# Swapping residues in an antibody against a bacterial pterin dehydratase

An isoleucine on a loop stood out as a hydrophobic landmark beside strands lined with acidic and basic side chains. This site belonged to the target, a putative bacterial pterin-4-alpha-carbinolamine dehydratase, and the binder was an antibody Fv with heavy (HC) and light (LC) chains. All structures and binding effects here were a model's informed guesses, and none was measured.

Target sequence: MELSEKKCISCEGAGSALADEEVEAMLMQIPGWEVSGIRIERTFRLSNFVEAMKLANQIAEIAEQENHHPDLHISWGKVRVELSTHSVGGLSENDFIVAAKINKIWDREEHEQAI

Starting design: VH: DVQLQESGPSLVKPSQTLSLTCSVTGDSDIESPRSWIRKFPGNRLEYMGFVYFNGSAYYNPSLKSRISITRDTSKNQYYLDLNSVTTEDTATYYCANENLDYWGQGTLVTVSA VL: DIVLTQSPATLSVTPGNSVSLSCRASQSISDKLHWYQQKSHESPRLLIKYADELESGIPSRFSGSGSGTDFTLSINSVETEDFGMYFCQQDKGKLKTFGGGTKLEIK

Residues were numbered sequentially along each chain, without an antibody numbering scheme. A script chose the swaps, and each trial was built on and compared with the incumbent, the best design up to that point.

## Trial 1: LC p.Ser30Tyr and LC p.Lys92Thr

Together, LC p.Ser30Tyr and LC p.Lys92Thr left a weaker predicted binder. Both original residues had engaged target Glu34, Ser30 in CDR-L1 by a hydrogen bond and Lys92 in CDR-L3 by a salt bridge. The variant could not be placed reliably. Added bulk or lost charge beside the glutamate might have been responsible, and the starting design remained the incumbent.

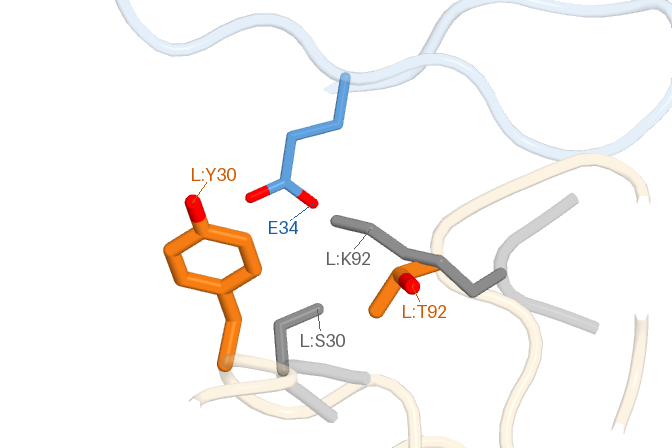
LC p.Ser30Tyr and LC p.Lys92Thr near target Glu34, with old side chains gray, new ones orange and target residues blue. Each close-up shows one of several predicted models, with close polar atoms joined by dashes; the text counts only contacts that most of the models share.

## Trial 2: HC p.Glu31Arg and LC p.Asp52Ile

The pair HC p.Glu31Arg and LC p.Asp52Ile probably impaired binding, by the model's estimate. HC Glu31 in CDR-H1 had rested against target His86, while LC Asp52 in CDR-L2 had grazed target Lys78. No dependable pose emerged, and neither swap was kept. Each removed a negative charge, perhaps unhelpfully near these partners, but their effects could not be separated.

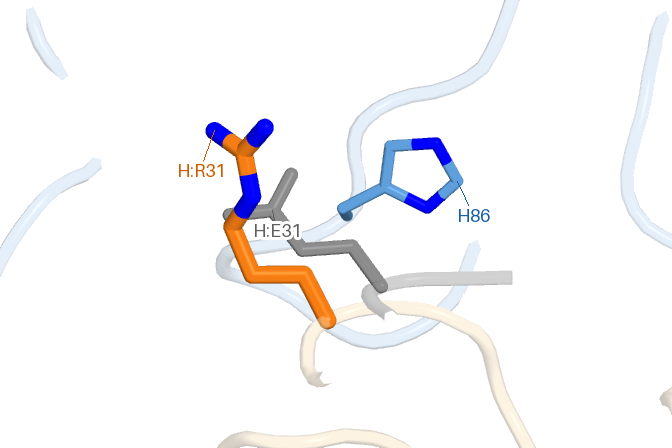
HC p.Glu31Arg beside target His86.

## Trial 3: LC p.Lys94Thr

With LC p.Lys94Thr present, the binder's hold was predicted to loosen. LC Lys94 in CDR-L3 had only brushed target Asp20 and Gly37, and the variant's position was uncertain. Such faint contacts explained little, although lysine's charge may have attracted Asp20 from a distance. The lysine stayed.

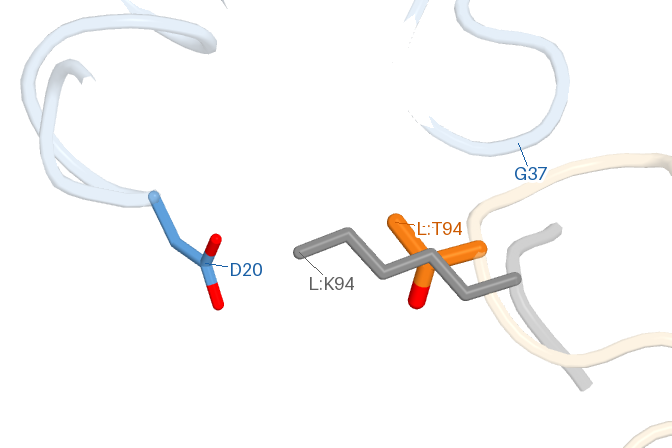
LC p.Lys94Thr near target Asp20 and Gly37.

## Trial 4: HC p.Phe50Gln

After HC p.Phe50Gln, the modelled interface was plausibly less stable. HC Phe50 in CDR-H2 had lain against target Ile38, whereas the glutamine variant found no convincing pose and was dropped. A flexible, polar amide was presumably a poorer cover for isoleucine than an aromatic ring.

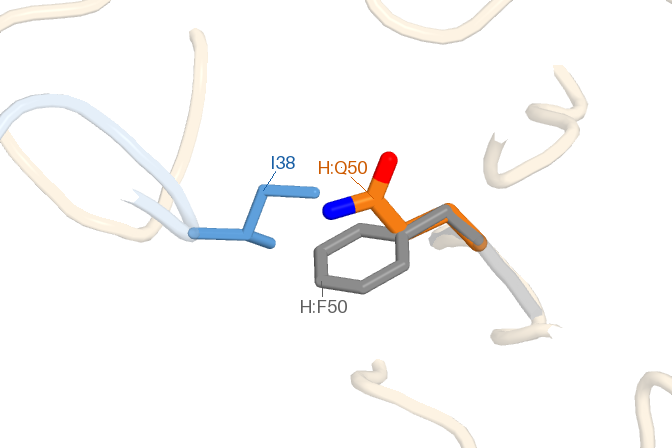
HC p.Phe50Gln beside target Ile38, with the variant laid onto the earlier design's pose.

## Trial 5: LC p.Tyr50Phe and LC p.Glu53Lys

The variant with LC p.Tyr50Phe and LC p.Glu53Lys was predicted to lose affinity. In CDR-L2, Tyr50 had hydrogen-bonded to target Glu41 and leaned on target Arg80, while Glu53 had formed salt bridges with target Lys78 and Arg80. The new complex was too uncertain to interpret. Losing the hydroxyl and bringing a positive charge to a basic patch were both possible costs, and the pair was discarded.

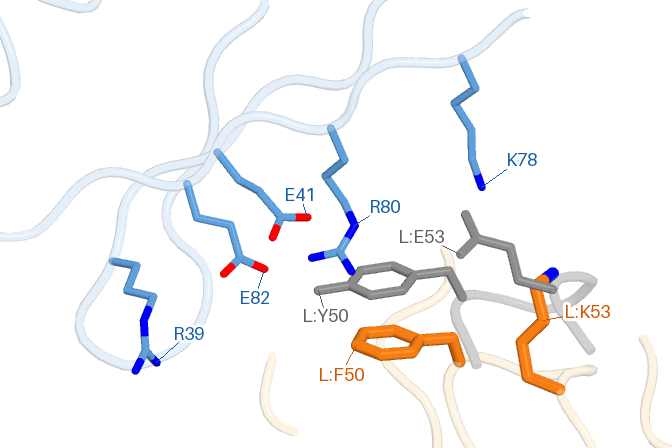
LC p.Tyr50Phe and LC p.Glu53Lys near target Glu41, Lys78 and Arg80.

## Trial 6: LC p.Gly93Ile and LC p.Lys94Gly

The binder received LC p.Gly93Ile and LC p.Lys94Gly, and the computed outcome was a steep decline. Both CDR-L3 residues had skimmed target Gly37, with Lys94 also near target Asp20. The variant had no trustworthy pose and was set aside. Besides the lost charge, a branched side chain in place of glycine may have crowded or reshaped the loop.

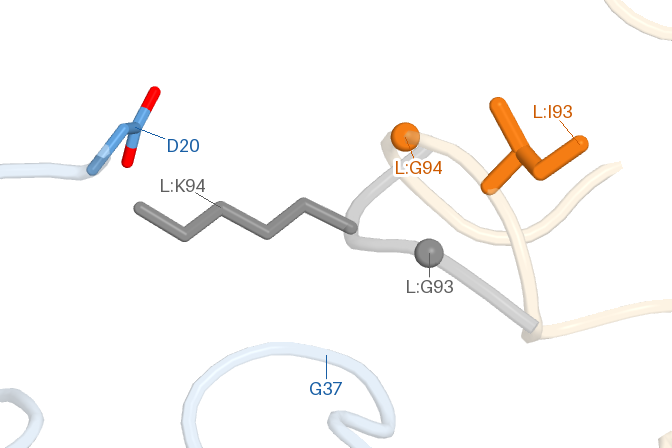
LC p.Gly93Ile and LC p.Lys94Gly near target Asp20 and Gly37.

## Trial 7: LC p.Lys94Leu

LC p.Lys94Leu left the binder weaker in the prediction. Lysine's light touch on target Asp20 and Gly37 gave way to an unresolved pose, so the incumbent stood. Neither polar threonine nor hydrophobic leucine had matched lysine, which suggested that its charge or reach mattered.

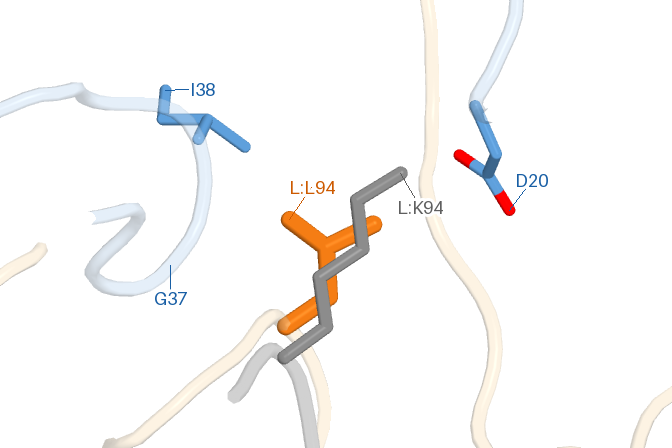
LC p.Lys94Leu near target Asp20, Gly37 and Ile38.

## Trial 8: HC p.Phe50Trp and HC p.Phe53Leu

Combining HC p.Phe50Trp and HC p.Phe53Leu probably improved binding, according to the model. HC Trp50 lay against target Ile38 as phenylalanine had, and CDR-H2 position 53 lacked a steady contact before and after. Elsewhere, LC Gly93 gained a hydrogen bond between its backbone and that of target Val35. The broader ring may have seated the antibody better, though neither swap was tested alone. Both entered the new incumbent.

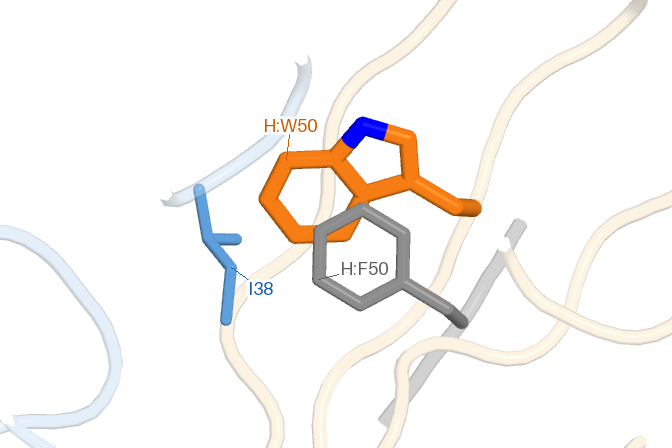
HC p.Phe50Trp beside target Ile38.

## Trial 9: LC p.Tyr50Ile and LC p.Glu53Arg

Given LC p.Tyr50Ile and LC p.Glu53Arg, the binder's hold was expected to loosen greatly. In the incumbent, LC Tyr50 hydrogen-bonded to target Arg39 and Glu41 and lay against Glu41 and Arg80, while LC Glu53 paired with target Lys78 and Arg80. The variant could not be positioned with confidence and was abandoned. Isoleucine offered neither ring nor hydroxyl, and arginine likely faced repulsion.

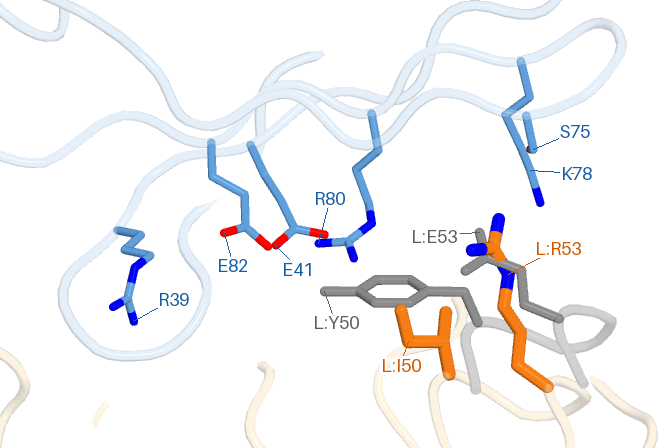
LC p.Tyr50Ile and LC p.Glu53Arg near target Arg39, Glu41, Lys78 and Arg80.

## Trial 10: LC p.Glu53Tyr

The predicted interface after LC p.Glu53Tyr was much less stable. LC Glu53 had nestled against target Lys78 and formed salt bridges with it and Arg80, but the tyrosine variant had no reliable placement. This swap isolated position 53, suggesting that the basic patch favored an acid even over a neutral replacement. Glutamate was retained.

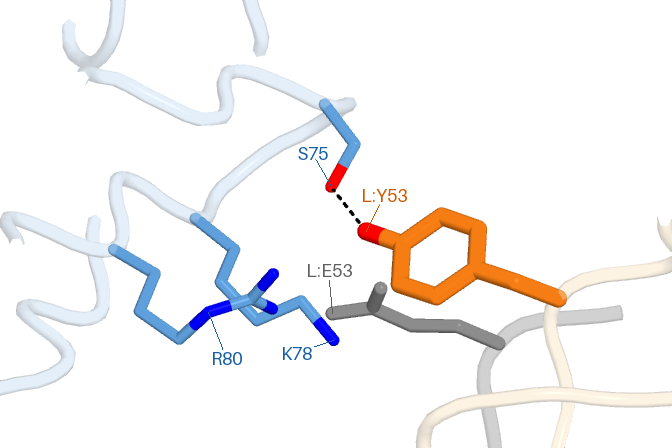
LC p.Glu53Tyr near target Ser75, Lys78 and Arg80.

## Trial 11: HC p.Glu31Trp and HC p.Tyr52Arg

The variant carrying HC p.Glu31Trp and HC p.Tyr52Arg suffered a large loss of predicted affinity. HC Glu31 had touched and hydrogen-bonded to target His86, and HC Tyr52 in CDR-H2 had covered target Ile38 and Gly89. The model settled on no clear arrangement. Either large newcomer might have fitted poorly, and neither was carried forward.

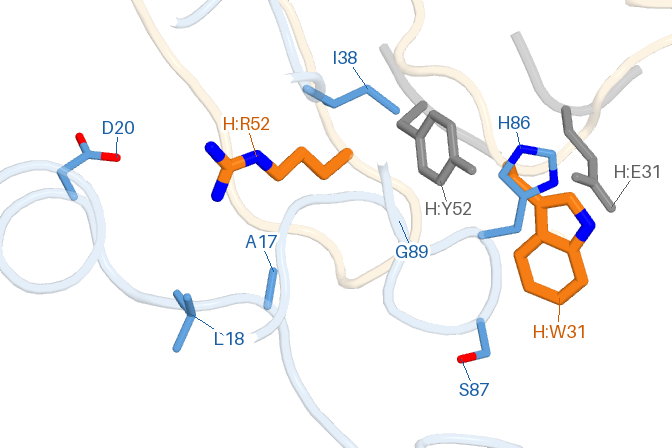
HC p.Glu31Trp and HC p.Tyr52Arg near target Ile38, His86 and Gly89.

## Trial 12: HC p.Tyr52Asp

The swap HC p.Tyr52Asp was made, and the computed outcome was an improvement. Where tyrosine had pressed on target Ile38 and Gly89, aspartate only grazed Ile38. However, HC Trp50 now also met target Gly37, HC Leu53 reached target Gly89, and LC Asp31 hydrogen-bonded to target Thr43. A shorter side chain may have let its neighbors settle closer, outweighing its own lost contacts. This variant became the incumbent.

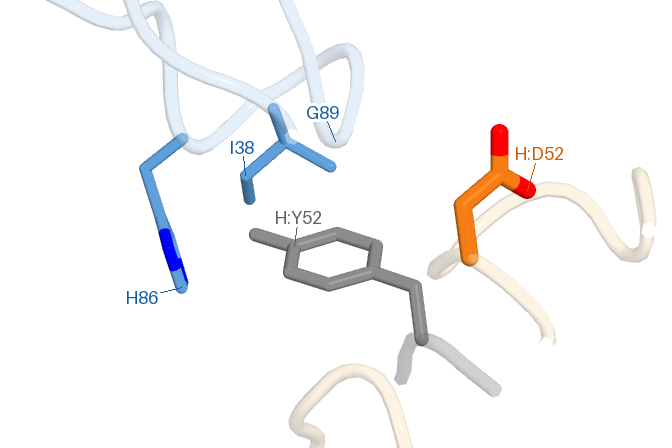
HC p.Tyr52Asp near target Ile38, His86 and Gly89.

## Trial 13: LC p.Lys92Asp and LC p.Lys94Leu

LC p.Lys92Asp with LC p.Lys94Leu left a far weaker predicted binder. LC Lys92 had lain against target Glu34 in a salt bridge. LC Lys94 by now formed a salt bridge with target Asp20 and a hydrogen bond to the backbone of target Gly37. The variant lacked a credible pose and was rejected. Leucine alone had already been unfavorable in an earlier design, and aspartate probably added repulsion from Glu34.

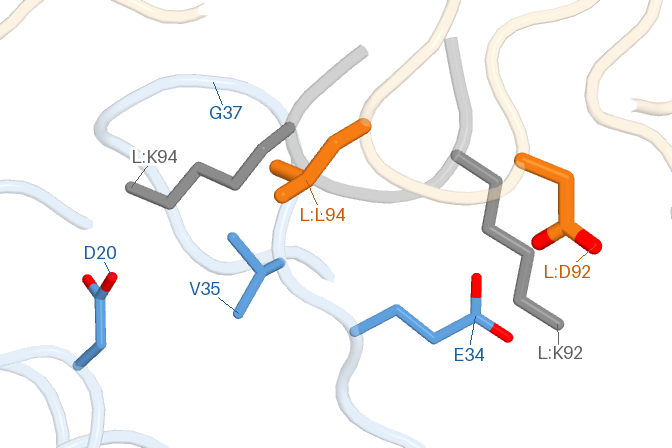
LC p.Lys92Asp and LC p.Lys94Leu near target Asp20, Glu34 and Gly37.

## Trial 14: LC p.Lys32Arg

In the model, LC p.Lys32Arg probably impaired binding. Arginine at this CDR-L1 position kept lysine's salt bridges with target Glu34 and Glu41 and added a hydrogen bond to target Ser36, but no longer packed against the glutamates.

Elsewhere, HC Leu53 gained contact with target Ile38, and LC Asp31 traded its hydrogen bond with target Thr43 for a salt bridge with target Arg45. Hydrogen bonds from LC Ser30 to target Glu34 and from LC Tyr50 to target Arg39 disappeared. The broader arginine tip apparently disturbed its neighbors despite conserving charge, so lysine stayed.

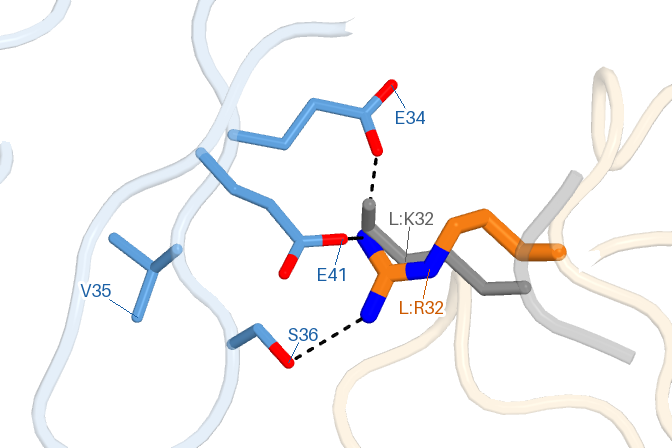
LC p.Lys32Arg near target Glu34, Ser36 and Glu41.

## Trial 15: HC p.Leu53Pro

With HC p.Leu53Pro in place, the predicted hold loosened sharply. HC Leu53 had rested on target Gly89, and the proline variant yielded no firm pose. Proline restricts the backbone and lacks an amide hydrogen, so it may have distorted CDR-H2 as well as shortening its reach. The incumbent was unchanged.

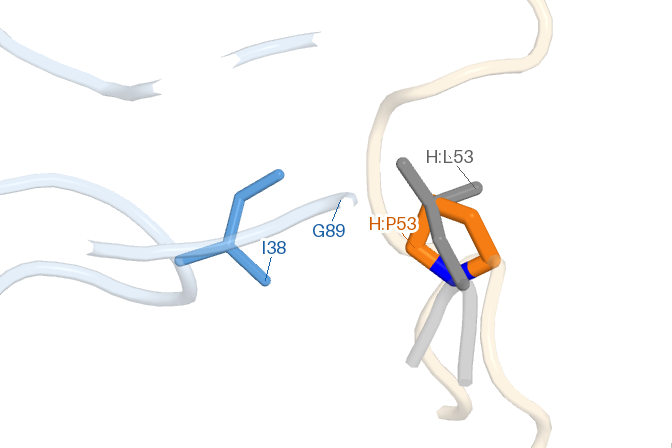
HC p.Leu53Pro near target Ile38 and Gly89.

## Trial 16: HC p.Asn99Arg

After HC p.Asn99Arg, the modelled interface was plausibly far more stable. HC Asn99 in CDR-H3 had hydrogen-bonded to target Arg39. Arginine instead lay against Arg39 and reached target Glu82 for a salt bridge, although this put it close to the like charges of target Arg39 and Arg80.

LC Lys32 shifted its packing from target Glu41 to Ser36, and hydrogen bonds were lost from HC Glu98 to the target Ile38 backbone and from LC Tyr50 to target Arg39. The new salt bridge and packing evidently outweighed these costs, perhaps because nearby acids softened the repulsion. The swap joined the incumbent.

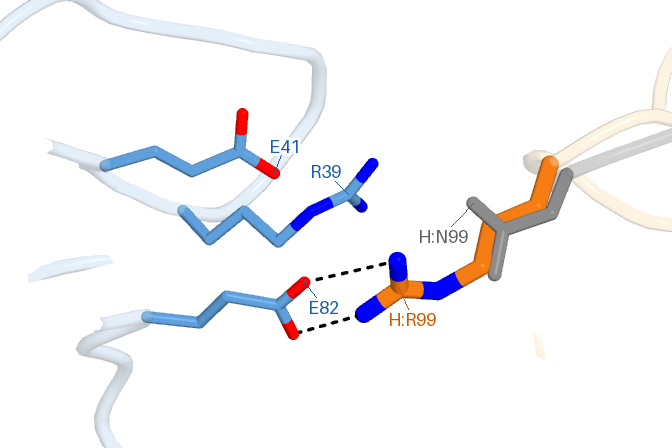
HC p.Asn99Arg near target Arg39, Glu41 and Glu82.

## Trial 17: LC p.Glu53Asp and LC p.Asp91Leu

The variant with LC p.Glu53Asp and LC p.Asp91Leu was predicted to lose much affinity. LC Asp53 kept the salt bridge with target Lys78 but lost the packing there and the bridge to target Arg80, presumably because it was shorter. LC Leu91 in CDR-L3 preserved aspartate's backbone hydrogen bond to target Ser36. Lost reach was the visible cost, but removing the acid at 91 could also have contributed. Neither swap was kept.

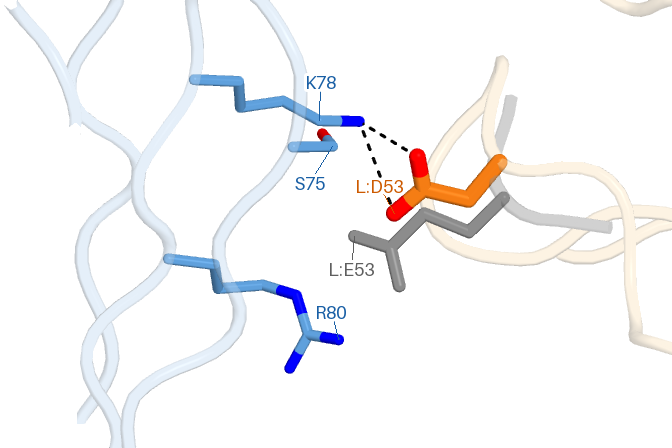
LC p.Glu53Asp near target Ser75, Lys78 and Arg80.

## The final design

The best design came from trial 16 and carried HC p.Phe50Trp, p.Tyr52Asp, p.Phe53Leu and p.Asn99Arg, with the LC unchanged. Its predicted binding was far better than that of the start, and its interface was modelled with confidence.

Final sequence: VH: DVQLQESGPSLVKPSQTLSLTCSVTGDSDIESPRSWIRKFPGNRLEYMGWVDLNGSAYYNPSLKSRISITRDTSKNQYYLDLNSVTTEDTATYYCANERLDYWGQGTLVTVSA VL: DIVLTQSPATLSVTPGNSVSLSCRASQSISDKLHWYQQKSHESPRLLIKYADELESGIPSRFSGSGSGTDFTLSINSVETEDFGMYFCQQDKGKLKTFGGGTKLEIK

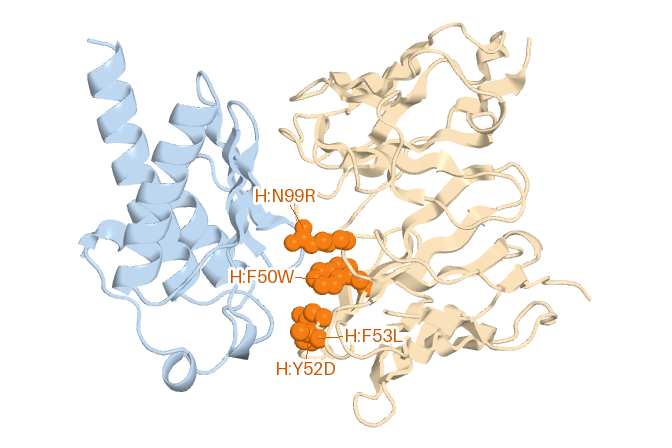
The whole final complex, with the target pale blue, the binder pale orange and side chains differing from the start as orange spheres.

## What this target wanted from a binder

Around target Gly37, Ile38 and Gly89, the predictions favored hydrophobic cover from a large aromatic at HC 50 and leucine at HC 53, with a small aspartate at HC 52. HC Pro33 also touched target Ile38, and HC Asn54 and Tyr58 hydrogen-bonded to the target Val88 backbone and Asp20, respectively, though these positions were never varied.

Across the charged surface, they favored opposite charges of suitable length and shape. That meant lysines at LC 32 for target Glu34 and Glu41, at LC 92 for Glu34 and at LC 94 for Asp20. LC Glu53 spanned target Lys78 and Arg80, beside LC Asp52, which paired with target Arg45 and Lys78. HC Glu98 met target Arg39, and the long HC Arg99, source of the largest predicted gain, reached target Glu82. The hydroxyls of LC Ser30 and Tyr50 and the backbone of LC Gly93 added hydrogen bonds, although swaps there were only tried in pairs.

The predictions argued against glutamine at HC 50, proline at HC 53, and losing the charge at LC 53 or LC 94. They also cautioned against assuming that equal charge meant equal fit, since even arginine in place of lysine at LC 32 lowered the computed affinity.